# Fitting a minibinder to a DUF1579 protein from Luteimonas

How could a small helical protein grip a surface of β-strands on which greasy side chains lay among arginines, lysine and acids? That was the chemical problem posed by this DUF1579 domain-containing protein from Luteimonas. Covering nonpolar groups pays, but stripping water from a charge costs energy unless a partner takes its place.

The target sequence: MEQIPASISAHTDHSRDFDFLRGHWYVRNKRLLKQLQGSNDWTASSGTLIGMPLLEGMGNYDELRSDDTGPLGVSIRFYDKQARRWSDYWVAHRDGVLQPAVFGAFADGVGMFEGEDTLDDRPIRVRQLWTGIGTATPRWEQAFSGDGGRTWETNWVMDFSRTPVH

The starting 90-residue minibinder: SSDDPNEVFAMIFLSIAESFAKGSNPMYKPSPDQKARLESLIKAIKASKDGKEKSQLAHQAISIMKEVIADRRARAEALGVDDAELDAEN

A model of the two together, with the target as the first chain:
């Protein structure tokens, strides 16, 4: 075999990067109550995510819901062919306000996204990490940095399953 | 300038590989061996002038990061806790 496996070289067909998210997922959330304050107080909740492709896979969206409170928000994503990266936007049900994008890419069952935002009017960096892509139990997690990326605090973890978890 | 897809790919993952190597997020604490291997790969990526080589090295760094993630999940399972709630010392 003389060809380099697709996982070793940069691939050019990104239309399948979010295929794993399509359809119905059960989601177990863990959320830190206060961000960038050294809190160890986590809450847990359950919900669902329904993902749908757009533009034949060059975009997608999902709706995240809580079992207890109903809709939480929508994420929408597009692959920017010139920048060679995904954009990922969040809109919360609470206020309908489009949040700043995070940007990223996928490789080897990992998705790495990063962007800039504010928390209480101070600049922060946001990082979101997808792991376990292509397995039965993908995970998404979010971390903030208040010091320009020198340290990171994870504040939200979502564990996905196609079957209900008790 | 970098229109090379291999270089763009490598640079996107370099940032998080650096964080793993430094232990800058307590959830991703590498072993000394994993840290040394990541540091070596990061140095090699930065020194390389070949986008295809950078891409190959970035995939190796991703493999080590996946080991770090798997180690944390295995430790949480052995302790019977959610890995999001593990102590920074663990």
């Amino acid at each position: 075999m003389e060809q380099i496996p697709a996982s070793i070289s940069a691939h050019t067909d990104h239309s399948r990067d979010f295929d794993f998210l399509r359809g119905h997922w059960y989601v177990r959330n863990k959320r830190l109550l206060k961000q960038l304050q050294g809190s160890n107080d986590w809450t847990a909740s359950s919900g669902t995510l329904i993902g749908m492709p757009l533009l034949e896979g060059m975009g997608n969206y999902d709706e995240l819901r809580s079992d207890d409170t109903g809709p939480l928000g929508v994420s929408i994503r597009f692959y920017d062919k010139q920048a060679r990266r995904w954009s990922d936007y969040w809109v919360a049900h609470r206020d309908g306000v489009l949040q700043p994008a995070v940007f990223g890419a996928f490789a080897d069952g990992v998705g790495m996204f990063e962007g800039e935002d504010t928390l209480d009017d101070r600049p922060i960096r946001v990082r979101q990490l997808w792991t376990g892509i292509g397995t039965a139990t993908p995970r998404w997690e979010q971390a903030f940095s208040g010091d320009g990326g020198r340290t990171w605090e994870t504040n939200w973890v979502m564990d996905f399953s196609r079957t209900p978890v008790h | 300038s970098s229109d090379d897809p291999n270089e763009v790919f490598a640079m996107i993952f370099l940032s998080i590989a650096e964080s793993f190597a430094k232990g800058s997020n307590p959830m991703y604490k590498p072993s000394p061996d994993q840290k040394a291997r990541l540091e070596s790969l990061i140095k090699a990526i930065k020194a390389s002038k070949d986008g295809k080589e950078k891409s190959q090295l970035a995939h190796q760094a991703i493999s080590i990061m996946k080991e770090v993630i798997a180690d944390r999940r295995a430790r949480a399972e052995a302790l019977g806790v959610d890995d999001a709630e593990l102590d920074a010392e663990n």

Nothing here was measured; structures and outcomes alike were predicted. Each mutant was built on, and compared with, the best design so far, which I call the template. Changes were always made in the binder.

## Asp4Trp and Ile16Asp

Bearing Asp4Trp and Ile16Asp, the binder was predicted to bind far less strongly. Ile16, on its first helix, had rested against the target's Met112, Arg127 and Leu129. Aspartate formed a salt bridge with Arg127 but gave up Leu129, and a charge probably suited that greasy patch poorly. Meanwhile, loop residue Trp4 found no steady partner, and binder Asp3 lost its backbone hydrogen bond to target Arg84, so neither change could be blamed alone.

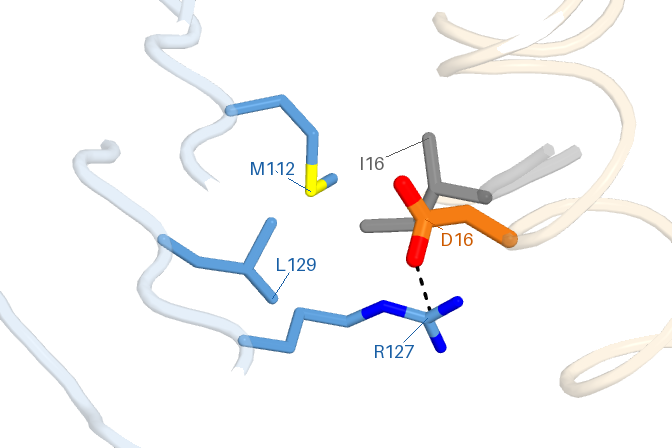
Ile16Asp beside target Met112, Arg127 and Leu129, with the old side chain gray, the new one orange and target residues blue. These views use one predicted model apiece and draw its polar contacts as dashes; the text follows the consensus of the predictions, so the two can differ.

## His59Gln

In the presence of His59Gln, predicted binding was diminished. On the third helix, histidine had touched the target's Ser7 and Asp108 and hydrogen-bonded to the latter. Glutamine held no lasting contact, suggesting that a flexible amide was a poor substitute for the ring.

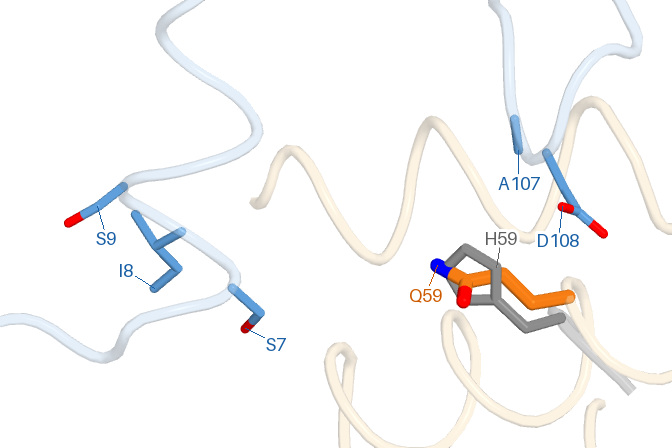
His59Gln with target Ser7, Ile8 and Asp108.

## Asp83Gln

Asp83Gln appeared highly detrimental to predicted binding. This fourth-helix aspartate had formed a salt bridge with target Arg139. Neutral glutamine lost it, the binder shifted, and its Ser15 let go of target Arg127. The acid may have mattered doubly, because the binder's own Arg73 had placed a positive charge near Arg139.

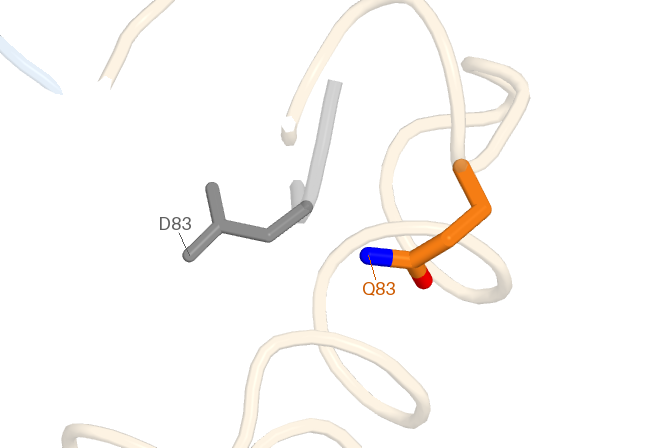
Asp83Gln, with the old binder laid onto the new pose and no target residue near enough to draw.

## Phe9Thr and Asn25Ser

With Phe9Thr and Asn25Ser, the binder was expected to bind about as strongly as the template. Threonine on the first helix only grazed target Ala107, where phenylalanine had packed. In the following loop, serine kept asparagine's contact with target Trp152 but not its hydrogen bond to Thr154. A new bond from binder Ser24 to the target's Arg150 backbone may have offset these losses.

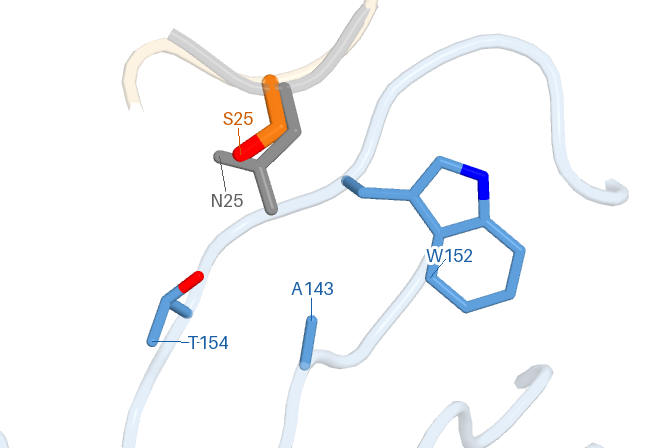
Asn25Ser with target Ala143, Trp152 and Thr154.

## Ile62Lys

In the presence of Ile62Lys, computed binding fell sharply. Isoleucine on the third helix had packed against target Val110, whereas the mutant could not be placed reliably on the target. Burying a charge against valine was a plausible cause.

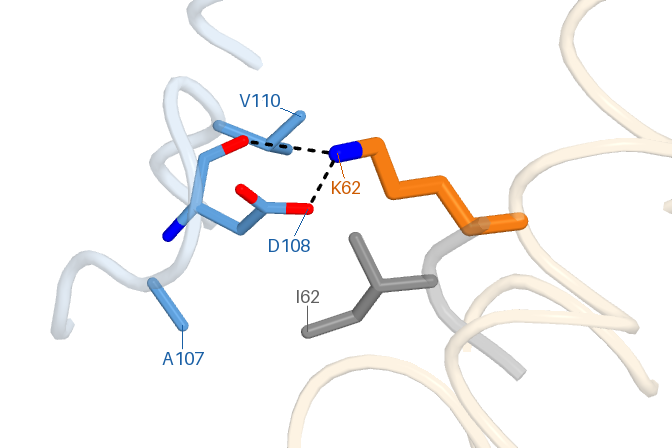
Ile62Lys with target Ala107, Asp108 and Val110.

## Ser24Gly

Ser24Gly was predicted to be detrimental to binding. Both residues made the same backbone-to-backbone hydrogen bond with target Trp152, so the contacts did not explain the loss. Glycine may have made this loop more flexible and costlier to hold in place.

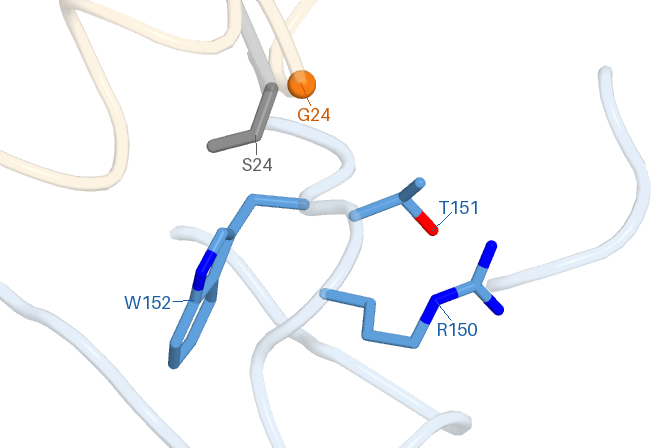
Ser24Gly with target Arg150, Thr151 and Trp152.

## Gln56Ile

Bearing Gln56Ile, the binder had essentially unchanged predicted affinity. Glutamine on the third helix had leaned on target Ile8, which isoleucine scarcely reached. That contact apparently contributed little.

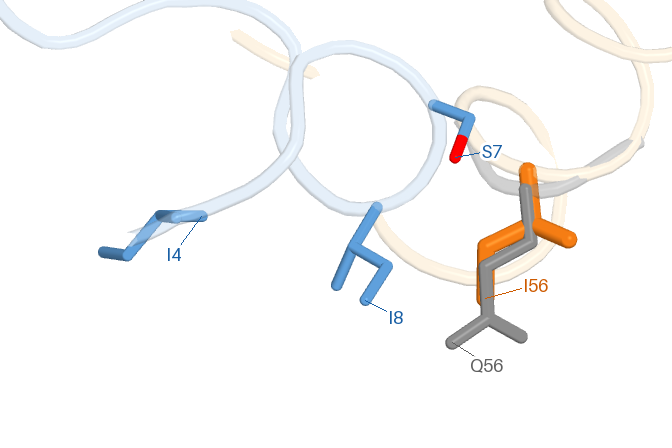
Gln56Ile with target Ile4, Ser7 and Ile8.

## Ser19Tyr

With Ser19Tyr present, modelled binding was greatly diminished. The first-helix serine had hydrogen-bonded to target Arg127, and tyrosine instead lay against Arg127 and Trp152. The binder's Phe13 lost touch with target Met112, and its Ile16 with Arg127. The ring seemed to buy its own contacts at its neighbours' expense.

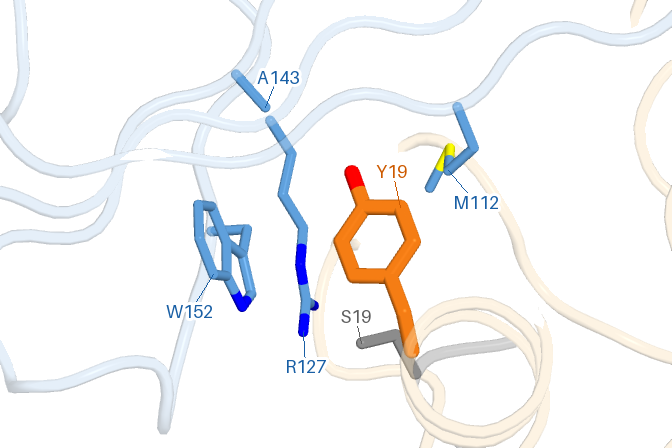
Ser19Tyr with target Met112, Arg127 and Trp152.

## Ser15Tyr and Lys52Trp

Together, Ser15Tyr and Lys52Trp appeared very damaging to predicted binding. Ser15 had hydrogen-bonded to target Arg127, while Lys52, on the third helix, had touched target Ile4. No trustworthy arrangement of the complex emerged, and either large ring could have been responsible.

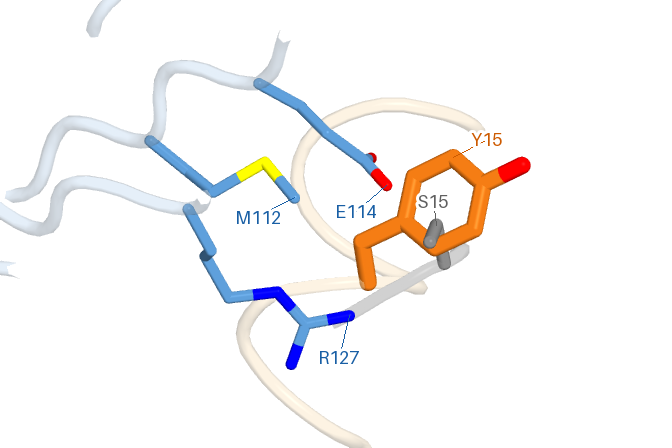
Ser15Tyr with target Met112, Glu114 and Arg127.

## Pro5Gln and Ser15Thr

Carrying Pro5Gln and Ser15Thr, the binder was predicted to bind with much the same strength. Near the start of the first helix, glutamine kept proline's packing on target Arg84 and added hydrogen bonds to that residue's backbone and to target Tyr79. Threonine lost serine's bond to Arg127, and binder Asp3 its bond to Arg84. Gains and losses may have cancelled.

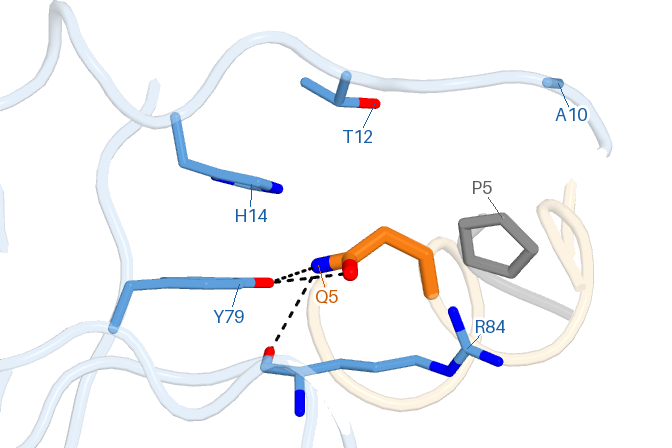
Pro5Gln with target His14, Tyr79 and Arg84.

## Ser24Trp and Lys52Leu

In the presence of Ser24Trp and Lys52Leu, expected binding was far weaker. No dependable binding mode was found, leaving the old contacts with target Trp152 and Ile4 impossible to follow. Tryptophan might have crowded the loop, but both mutants lacking Lys52 had now fared badly, and neither isolated its role.

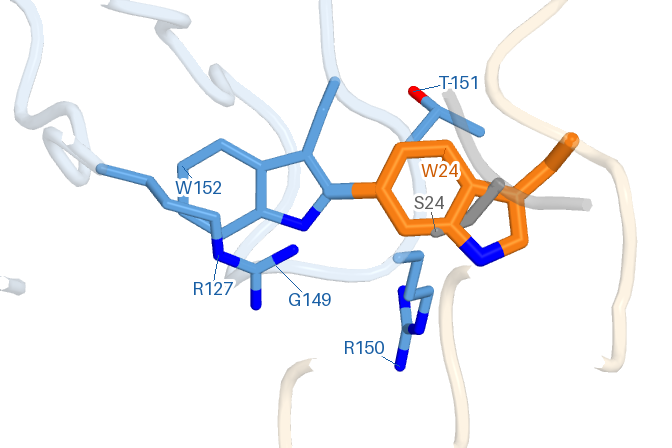
Ser24Trp with target Arg127, Arg150 and Trp152.

## Ala84Val

Ala84Val appeared beneficial to predicted binding, and this mutant became the template. Alanine on the fourth helix had only brushed the target's Lys30, Trp42 and Val157. Valine packed against Lys30 and Trp42, its two extra methyl groups presumably filling space beside the lysine's hydrocarbon stem and the indole ring.

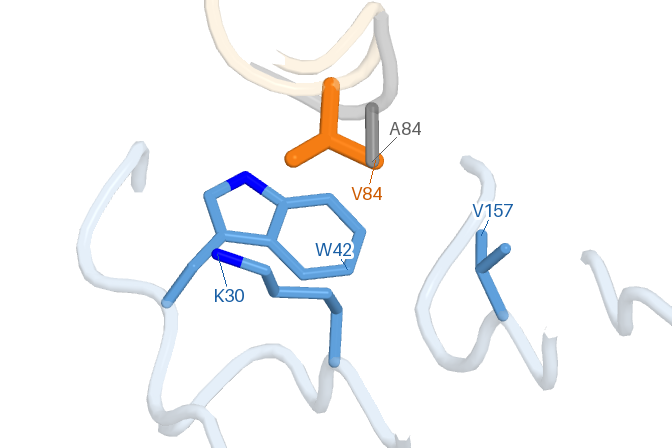
Ala84Val with target Lys30, Trp42 and Val157.

## Ile12Met and Ile16Trp

Bearing Ile12Met and Ile16Trp, the binder was predicted to bind more strongly, and both changes joined Val84 in the template. On the first helix, methionine kept contact with target Ala105 and traded Gly104 for Arg85. Tryptophan covered the same Met112, Arg127 and Leu129 as isoleucine had. Elsewhere, binder Met65 reached Met112, and Ser24 bonded to the target's Arg150 backbone, though binder Val8 and Phe13 shed some packing.

An indole can cover nonpolar surface and also lie favorably against arginine, which might explain why this mutant fared better than the one with Asp16. Still, neither change was tested alone.

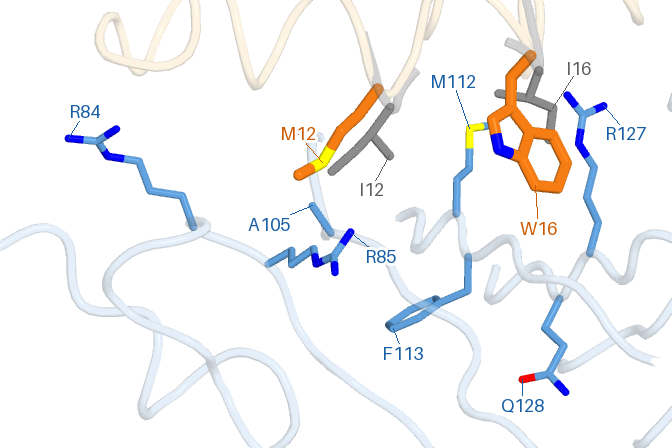
Ile16Trp and Ile12Met with target Arg85, Ala105, Met112 and Arg127.

## Phe9Met

With Phe9Met, predicted binding appeared unaffected, and the template stayed. Methionine made only glancing contact with target Ala107, where phenylalanine had packed, while binder Phe13 regained target Phe106. Together with the earlier threonine, this suggested that position 9 needed no ring.

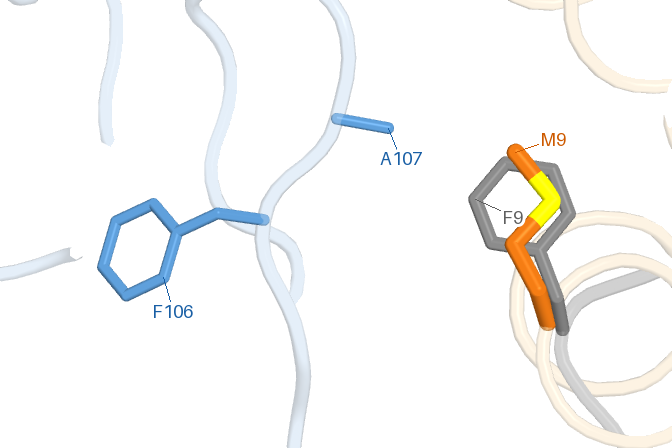
Phe9Met with target Phe106 and Ala107.

## Ser2Asn and Phe13Val

Ser2Asn with Phe13Val appeared inconsequential for computed binding and was not kept. Loop residue 2 went from grazing target Arg84 to no stable contact. Valine retained phenylalanine's contact with target Met112 but lost Ala105 and Ala107. Binder Met12 and Ile62 reached Met112 as Met65 left it, perhaps compensating for the missing ring.

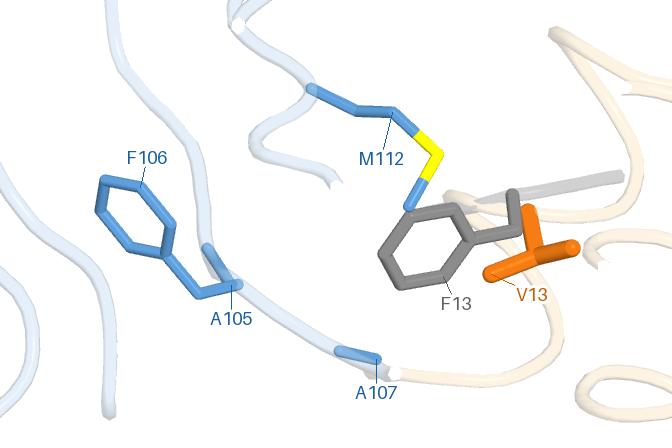
Phe13Val with target Ala105, Phe106, Ala107 and Met112.

## Pro26Ala

Bearing Pro26Ala, the binder was expected to bind about as well as before, so the template stood. Proline and alanine both merely skimmed target Trp152, and the loop apparently did not need proline's rigidity here.

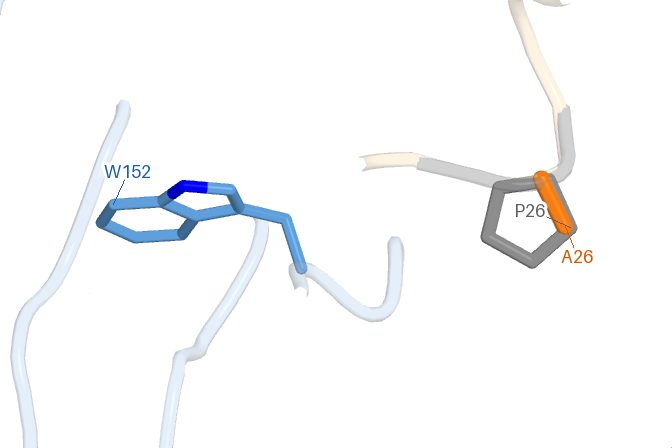
Pro26Ala with target Trp152.

## What this target wanted from a binder

The best design combined Ala84Val, Ile12Met and Ile16Trp. It was predicted to bind far more strongly than the starting binder, through a confidently modelled interface.

Its sequence: SSDDPNEVFAMMFLSWAESFAKGSNPMYKPSPDQKARLESLIKAIKASKDGKEKSQLAHQAISIMKEVIADRRARAEALGVDDVELDAEN

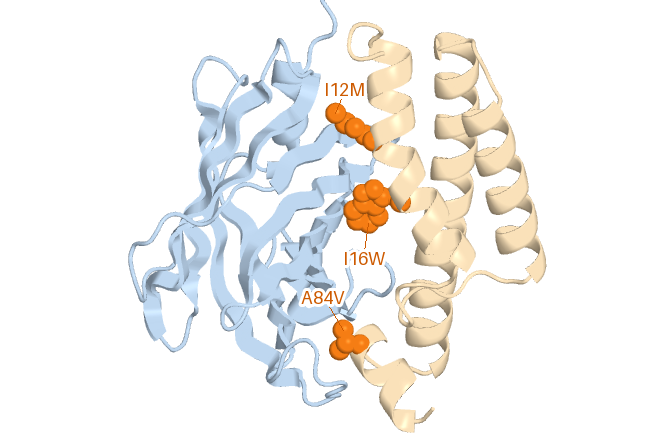
The final complex, with the target pale blue, the binder pale orange and side chains that differ from the start as orange spheres.

The predictions favored nonpolar binder side chains over the target's greasy patches: Trp16 on Met112 and Leu129, paired with Met12 on Ala105; Ile62 near Val110; and Val84 against Lys30 and Trp42. They also favored keeping particular polar partners: Asp83 for target Arg139, His59 for Asp108, a small hydrogen-bonding Ser19 for Arg127, and Ser24 in the loop beside Trp152.

Binder positions 9, 26 and 56 tolerated the substitutions tried, as did 2, 5, 13 and 25 within paired changes. The predictions argued against a charge at 62, a neutral amide at 59 or 83, a bulky ring at 19 and glycine at 24. Less certainly, since these changes came in pairs, they discouraged an acid at 16, large rings at 4, 15 or 24, and replacing Lys52.